# Mutating a nanobody against a bacterial SRPBCC family protein

The target was a bacterial SRPBCC family protein.

Target sequence: MPLTLFQGLTSPEQVLSPHRLAREQIVPIPLECVFDFFADAGNLESITPPWLNFRIVTPRPIEMRQGTLIDYVIRWSGIPLRWRTEIREWNPPHKFVDVQLIGPYRLWHHLHEFEECEVGGKPATRMRDVVHYALPATGVSWLAHDLVVRKDLGRIFDFRRDAIDACFGMKGGDANQRIHAQNNA

Starting nanobody, numbered sequentially along the chain: EVQLQASGGGLVQAGGSLRLSCAASGRTLKFFSTAWFRQAPGKEREFVTAIAWIDGSTSYTDSVKGRFTISRDNAKNTVYLEMNSLKPEDTAVYYCATIVAGSPDPSYFERFKTYWGQGTQVTVSS

Structure prediction before any mutation:
Amino acid sequence: MPLTLFQGLTSPEQVLSPHRLAREQIVPIPLECVFDFFADAGNLESITPPWLNFRIVTPRPIEMRQGTLIDYVIRWSGIPLRWRTEIREWNPPHKFVDVQLIGPYRLWHHLHEFEECEVGGKPATRMRDVVHYALPATGVSWLAHDLVVRKDLGRIFDFRRDAIDACFGMKGGDANQRIHAQNNA
Amino acid sequence: EVQLQASGGGLVQAGGSLRLSCAASGRTLKFFSTAWFRQAPGKEREFVTAIAWIDGSTSYTDSVKGRFTISRDNAKNTVYLEMNSLKPEDTAVYYCATIVAGSPDPSYFERFKTYWGQGTQVTVSS
Repeated sequence: MPLTLFQGLTSPEQVLSPHRLAREQIVPIPLECVFDFFADAGNLESITPPWLNFRIVTPRPIEMRQGTLIDYVIRWSGIPLRWRTEIREWNPPHKFVDVQLIGPYRLWHHLHEFEECEVGGKPATRMRDVVHYALPATGVSWLAHDLVVRKDLGRIFDFRRDAIDACFGMKGGDANQRIHAQNNA
Repeated sequence: EVQLQASGGGLVQAGGSLRLSCAASGRTLKFFSTAWFRQAPGKEREFVTAIAWIDGSTSYTDSVKGRFTISRDNAKNTVYLEMNSLKPEDTAVYYCATIVAGSPDPSYFERFKTYWGQGTQVTVSS
């Protein structure tokens, strides 16, 4: 069974220079309503791009709390990859952290932060995603792979931003929709 | 996983009315929008109307405005389509569909994972 799985590192300080992806968006919805969206693990499928064929395999219902384990399968270029995530921190309604325990990365640490703010005098939420990640070392070809993975993650998080905007009643942002969109079903 | 059950189709004379229902199960629909699409024989599936669960906002294709009304019942997880002043060109298989989107914008049904119900036949005789 030719799956690429790592029992990886789970903290950014365990890697000398991890790659970093950071995104911020404001949605015109009160903080606790936004956090409730993420408290339903099934909603993660809805904000993941369809070209990954993301599927949660952990039996439902899933209670989200510190220590919760979630197993998924994705297809990357037709190859099924199994991914085990741990919810490392769960601090509603302001923060949670998920980490890869088993999967294709040497390091995957995803911080989700939520802050109260206002848009037009009405309650709103500032969302921040910070991912620290590292790839397995594979010689000279890892540089090309690293550049491809960075671009793919950009596309994944662009889709996620647009899906979250759609979820909360906003029009899609200025995401690069026309170049990187998959055919929609 | 969301499962959708559409019902209420049938045969009706022009000028008549029908009510379609789309019952959803499997997940809380708070952040979803539910839509009706239709497909006439030999034609592509087309958007008819949608409603967002979070605030009840709606969108209608021009050909049904004033004749069709979409509504939701949060307690029953059911979306209704009241079709009045039916015309022979309304004849089609009607499908309900849902996505995770808080806006009834039909373009979202092209971009995001869509959950489809089985169709229900509506036939409008002249």

Every structure and every effect on binding described here was predicted by computation, not measured.

## G102P/Y108I

The first mutant, G102P/Y108I in the nanobody's CDR3, was computed to be unfavorable. Proline stiffened a flexible position while isoleucine replaced an aromatic ring. Neither the starting design nor the mutant could be placed reliably on the target, so contacts offered no explanation.

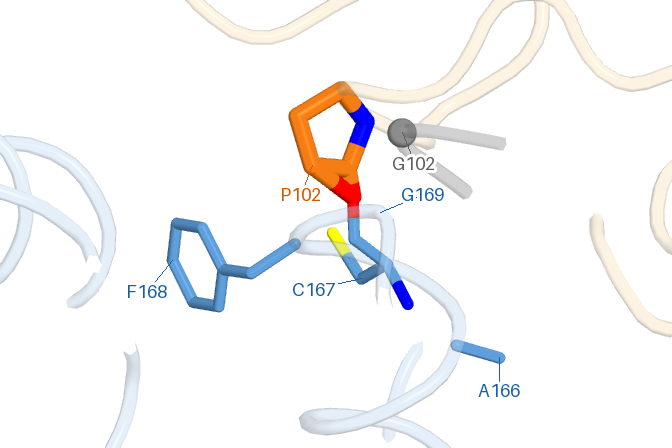
G102P near target A166, C167, F168 and G169, with the old side chain in gray, the new one in orange and target residues in blue. Dashes in these pictures mark polar contacts in a single prediction; some don't hold up in repeat predictions, and the text doesn't count them.

## G102P/Y108K

Pairing the same proline with a lysine, in G102P/Y108K, was also expected to hurt, and the binding mode stayed undefined. Both mutants had gained proline and lost tyrosine, so either change could have been responsible.

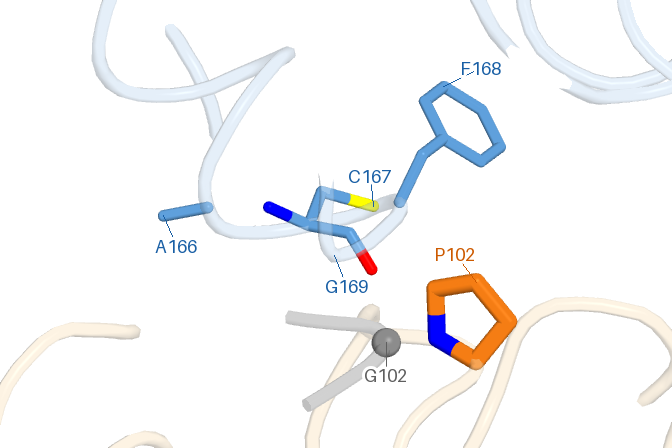
G102P beside target residues A166 to G169.

## R27S/Y108T

R27S/Y108T, which put small hydroxyl side chains in CDR1 and CDR3, was computed to be unfavorable. Again there was no dependable complex to interpret, and the starting design remained the parent sequence, the best so far.

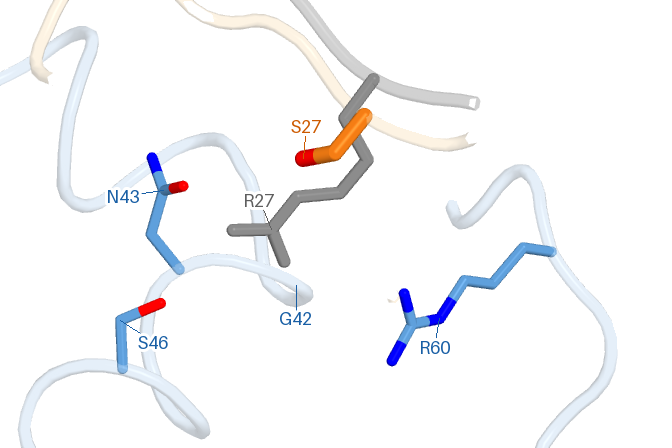
R27S with target G42, N43, S46 and R60.

## E110D/R111L

The CDR3 pair E110D/R111L was expected to hurt as well. It shortened an acid and exchanged a positive charge for a hydrophobic group, without settling the nanobody on any site.

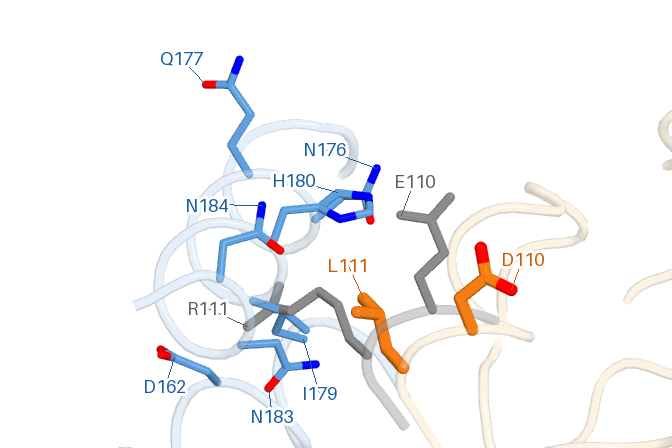
E110D and R111L with target D162, N176, Q177, I179 and H180.

## K30R/G102S

K30R/G102S was computed to be favorable and became the parent sequence. A well-defined complex now appeared. In CDR3, S102 made a main-chain hydrogen bond with target A166 and also hydrogen bonded to the backbone of target C167, while R30 in CDR1 only grazed target C33. Serine plausibly suited this helix end, where backbone groups are free to take polar partners, but the two mutations were not tested separately.

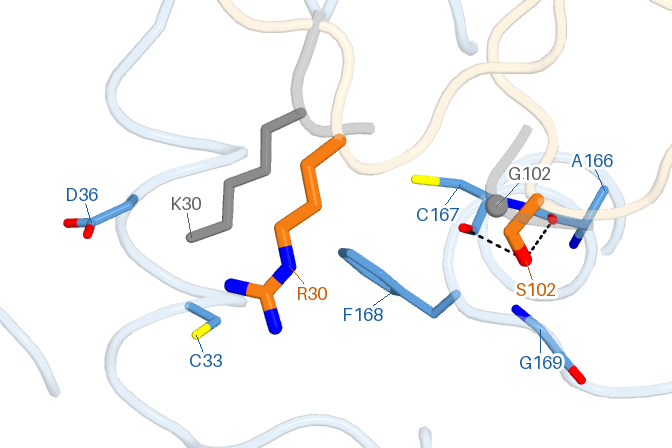
K30R and G102S with target C33, D36 and A166 to G169.

## A101L/S103T

Enlarging the residues on either side of S102, with A101L/S103T, was expected to hurt badly. In the parent sequence, A101 had rested against target A166 and S103 had brushed it. The mutant lost its defined binding mode, perhaps because branched side chains crowded a loop lying so close to the helix.

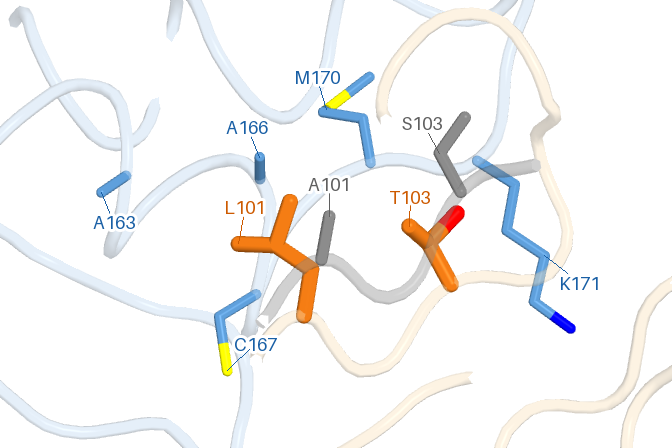
A101L and S103T with target A163, A166, C167, M170 and K171.

## V100I

V100I in CDR3 was computed to be essentially neutral. Isoleucine lay against target F37, S46 and C167, just as valine had. This largely nonpolar patch apparently accepted the extra carbon without rewarding it, and valine stayed.

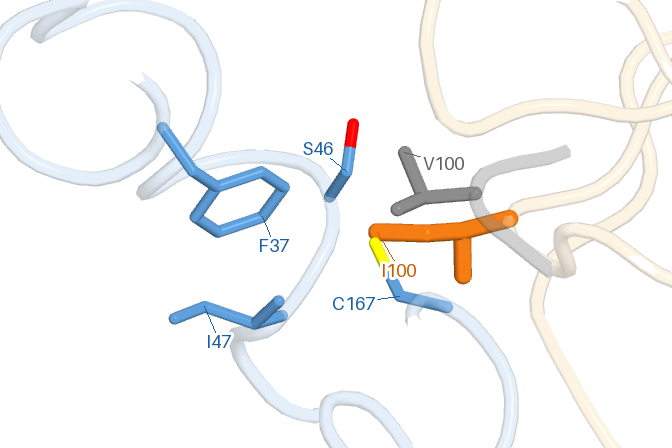
V100I among target F37, S46, I47 and C167.

## R27W/F112S

R27W/F112S was computed to be strongly unfavorable, and its position on the target became uncertain. Nanobody R27 had lain against target G42, hydrogen bonding to its backbone and to N43 and S46. Nanobody F112 had covered a helix face formed by target F159, D162, A163 and A166. Tryptophan could hardly reproduce arginine's hydrogen bonds, nor serine the ring's nonpolar surface, so either loss might have sufficed.

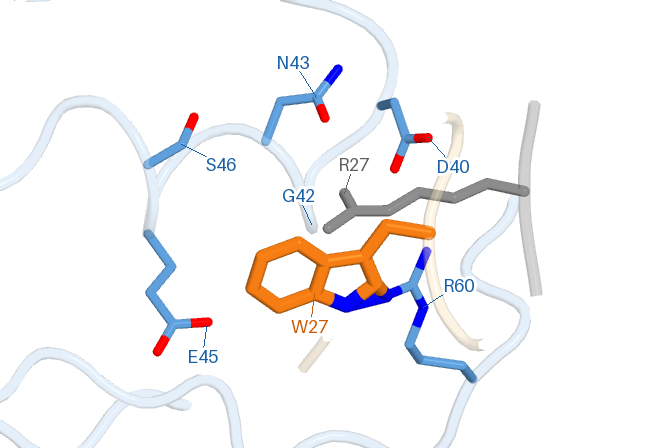
R27W with target D40, G42, N43, E45, S46 and R60.

## R27Y/A101Y

Two tyrosines, R27Y/A101Y, were likewise expected to hurt severely, leaving no reliable complex. One removed the arginine that had bonded to target G42, N43 and S46, and the other put a ring where a methyl group had met target A166. Lost hydrogen bonds and crowding were both plausible causes.

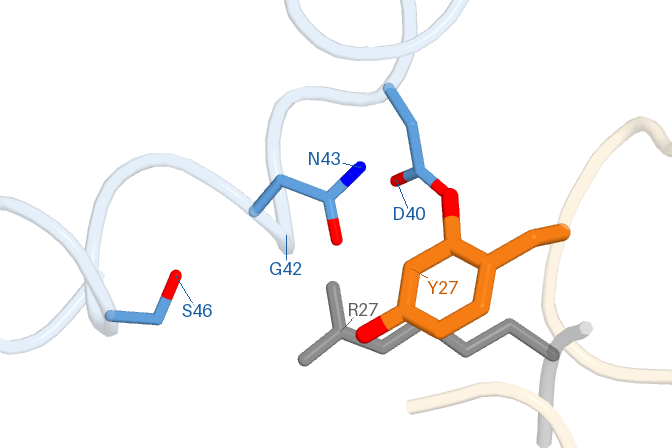
R27Y with target D40, G42, N43 and S46.

## F31Q/R111H

F31Q/R111H was computed to be very unfavorable. F31 in CDR1 had nestled against hydrophobic target residues I29, C167 and F168, and R111 in CDR3 had formed a salt bridge with target D162. Polar glutamine and a shorter, mostly uncharged histidine seemed poor substitutes, and the mutant had no settled placement.

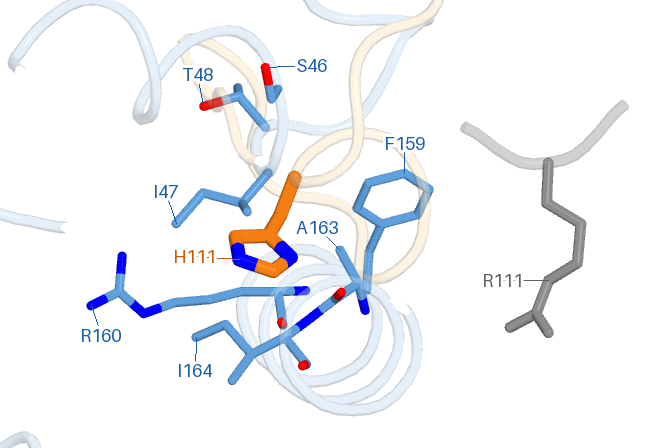
R111H, with the mutant laid onto the parent sequence's pose, near target S46, I47, T48, F159, R160 and A163.

## S102L/S103N

S102L/S103N was expected to help and was carried forward. Where serine had bonded to the backbone of target A166 and C167, L102 made a main-chain hydrogen bond with C167 and lay against target I29, C167 and F168. N103 reached target M170, whereas S103 had only skimmed A166.

The nanobody also shifted. Its R30 gained a salt bridge with target D36, and its F31 moved from target C167 toward C33 and D36. Meanwhile R27 lost its hydrogen bond to target S46, and A101 left target A166. The added nonpolar contact may have contributed, but so much moved that neither mutation could take the credit.

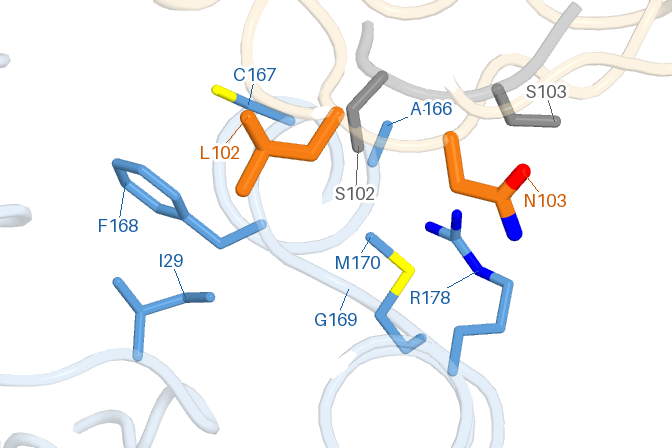
S102L and S103N with target I29, A166 to M170 and R178.

## R27N/R111K

R27N/R111K was computed to be unfavorable. In the new parent sequence, R27 had formed a salt bridge with target D40, contacted G42 and hydrogen bonded to N43, although it sat near the like charge of target R60. The shorter, neutral asparagine made only glancing contact with these residues. At nanobody position 111, arginine had been marginal, near target F159 and D162, and lysine was equally so, near P50 and F159.

The complex rearranged, gaining contacts with target S46, R178 and Q182 while nanobody F31 left target D36 and L102 left target I29. The loss of R27's polar bonds seemed the likelier cost.

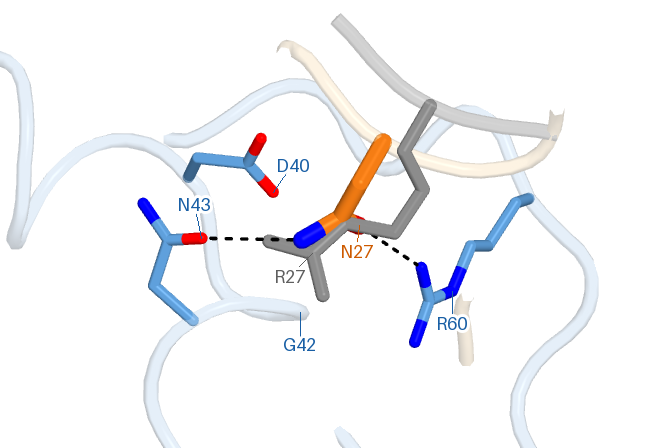
R27N with target D40, G42, N43 and R60.

## R30D/L102I

R30D/L102I was expected to hurt greatly, and no clear binding mode survived. Aspartate put a negative charge where R30 had paired with target D36. Isoleucine branches closer to the main chain than leucine, which may have disturbed both the fit against target I29, C167 and F168 and the backbone hydrogen bond to C167.

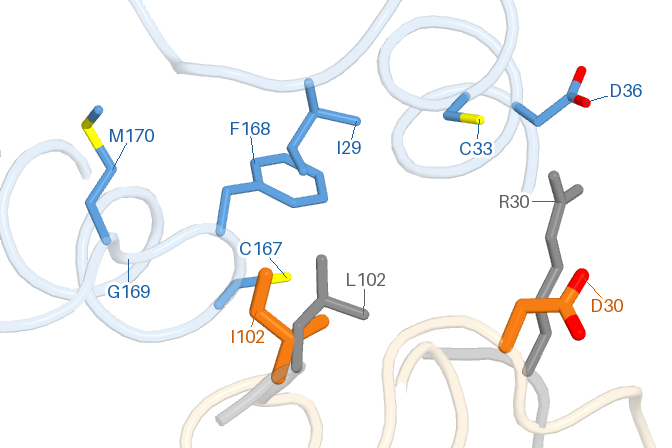
R30D and L102I with target I29, C33, D36 and C167 to M170.

## I99V/L102S

I99V/L102S was computed to be favorable and became the parent sequence. CDR3 position 99 had no lasting contact with the target as either residue. The restored S102 gave up leucine's nonpolar contacts and recovered its hydrogen bonds to the backbone of target A166 and C167.

The nanobody shifted again. R27 regained its bond to target S46 and lay against D40, and F31 moved from target C33 and D36 toward I29, while R30 lost its salt bridge with target D36. The new parent sequence differed from the earlier S102 design only by V99 and N103, suggesting that leucine had not been essential to the previous gain. An indirect effect of V99 on the loop remained possible.

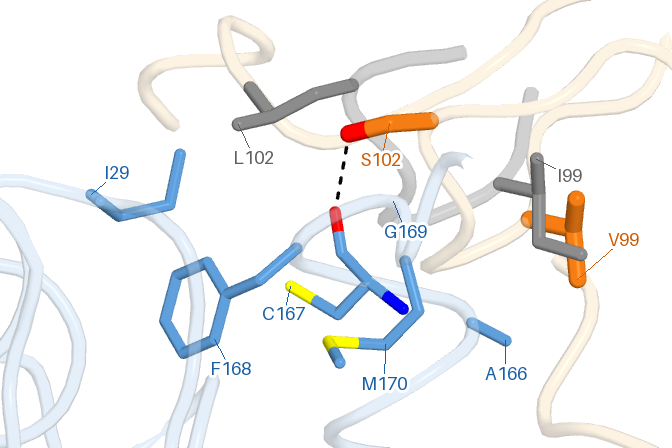
I99V and L102S with target I29 and A166 to M170.

## F31Y

F31Y was expected neither to help nor to hurt appreciably. Tyrosine kept phenylalanine's contacts with target I29, C167 and F168, and nanobody S102 gained a hydrogen bond to the backbone of target G169. The ring seemed to be what this patch needed, with the hydroxyl merely tolerated. F31 was retained.

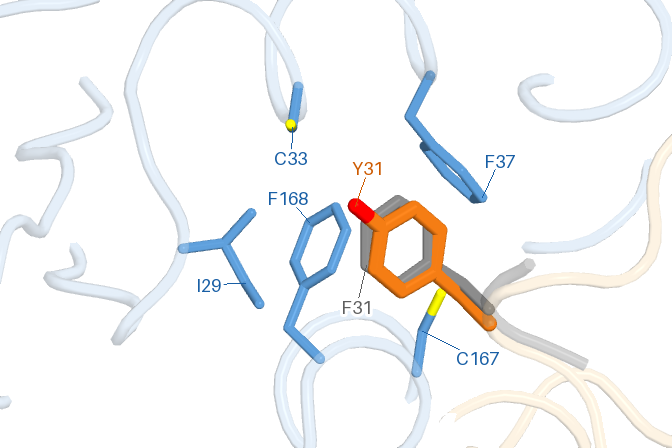
F31Y with target I29, C33, F37, C167 and F168.

## S102R/Y115E

S102R/Y115E was computed to be highly unfavorable. R102 kept the main-chain bond to target A166 and spread over C167, F168 and G169, but it lost serine's bond to C167 and brought a positive charge near target K171. In CDR3, Y115 had hydrogen bonded to target S46, whereas glutamate sat near the acidic target E45. Nanobody R27 also lost its packing against target D40 and G42, and K113 left target S46. Repulsion at either mutated site could have contributed.

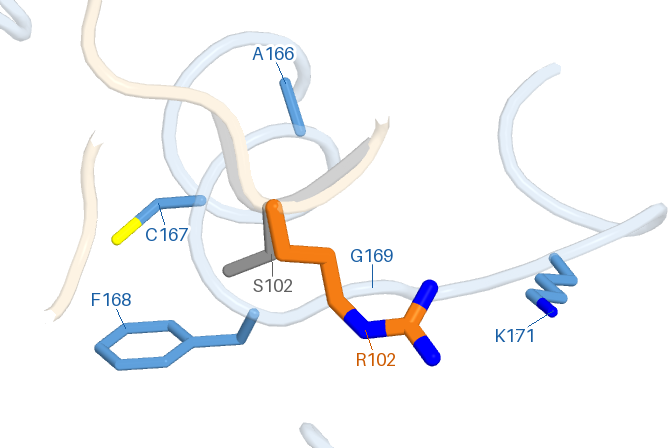
S102R with target A166 to G169 and K171.

## S102G/Y108S

S102G/Y108S was expected to hurt substantially. Glycine still made main-chain hydrogen bonds with target A166 and C167, but serine at 108 lost the contact that tyrosine had made with A166. In CDR1, R30 regained its salt bridge with target D36 and F31 traded target I29 for C33 and F37, while R27 let go of target D40 and S46. A more flexible loop, deprived of an aromatic support, may have held the helix less well, though the two effects could not be separated.

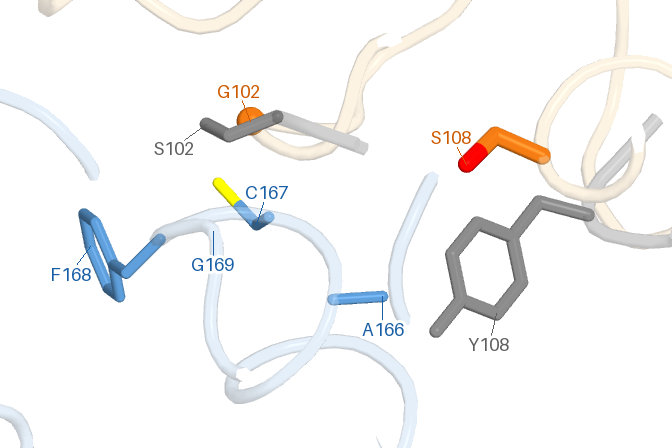
S102G and Y108S with target A166 to G169.

## A101G

A101G was computed to be favorable and was kept. Alanine had pressed against target A166, while glycine only lightly contacted A166 and C167. Elsewhere, nanobody F31 gained contact with target F37 and F32 with target S46, as K113 left S46. Removing the methyl group, or freeing the backbone, probably let the loops settle better. That reading also fitted the poor results of the mutants carrying leucine or tyrosine here.

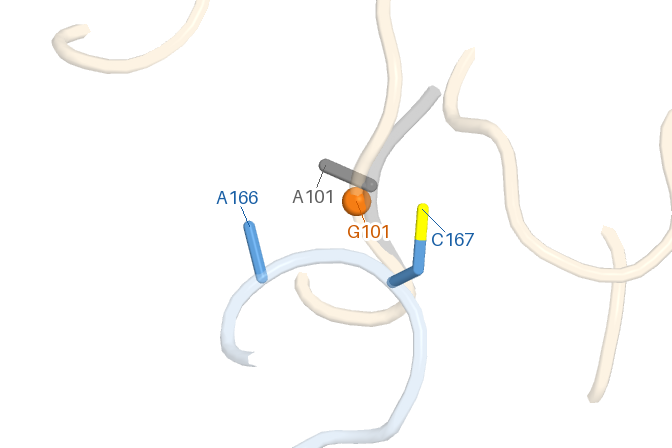
A101G beside target A166 and C167.

## The resulting nanobody

The best design carried K30R/I99V/A101G/G102S/S103N. It was predicted to be far better than the starting design, with a well-defined interface.

Final sequence: EVQLQASGGGLVQAGGSLRLSCAASGRTLRFFSTAWFRQAPGKEREFVTAIAWIDGSTSYTDSVKGRFTISRDNAKNTVYLEMNSLKPEDTAVYYCATVVGSNPDPSYFERFKTYWGQGTQVTVSS

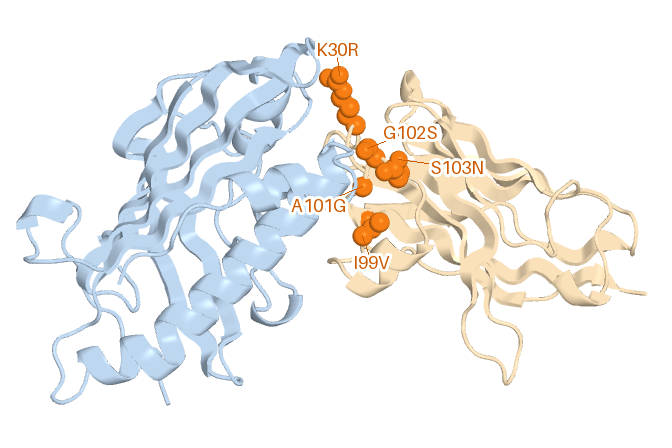
The whole final complex, with the target in pale blue, the nanobody in pale orange and side chains that differ from the start as orange spheres.

## What the target wants from a binder

The predictions favored a CDR3 lying close against the target helix that ends around A166 and C167. Glycine suited nanobody position 101, the only gain traced to a single mutation. Serine at 102 hydrogen bonded to the target backbone, although leucine was accommodated in a shifted arrangement, and asparagine at 103 bonded to target K171.

Nonpolar side chains surrounded this anchor. Nanobody position 31 took phenylalanine or tyrosine against target I29, C167 and F168, and position 100 took valine or isoleucine against target S46 and C167. Aromatic rings supplied further packing, with F32 on target S46, Y108 on A166 and F112 along F159, D162, A163 and A166. On the polar side, the predictions favored arginine at 27, bonding to target G42, N43 and S46, and tyrosine at 115, also bonding to S46.

The changes to avoid were inferred from double mutants and so were less certain. They included bulk at 101, replacing R27, and exchanging the rings at 31, 108 or 112 for polar groups. Like charges also appeared costly, namely an acid at 30 near target D36, an acid at 115 near target E45, or a base at 102 near target K171.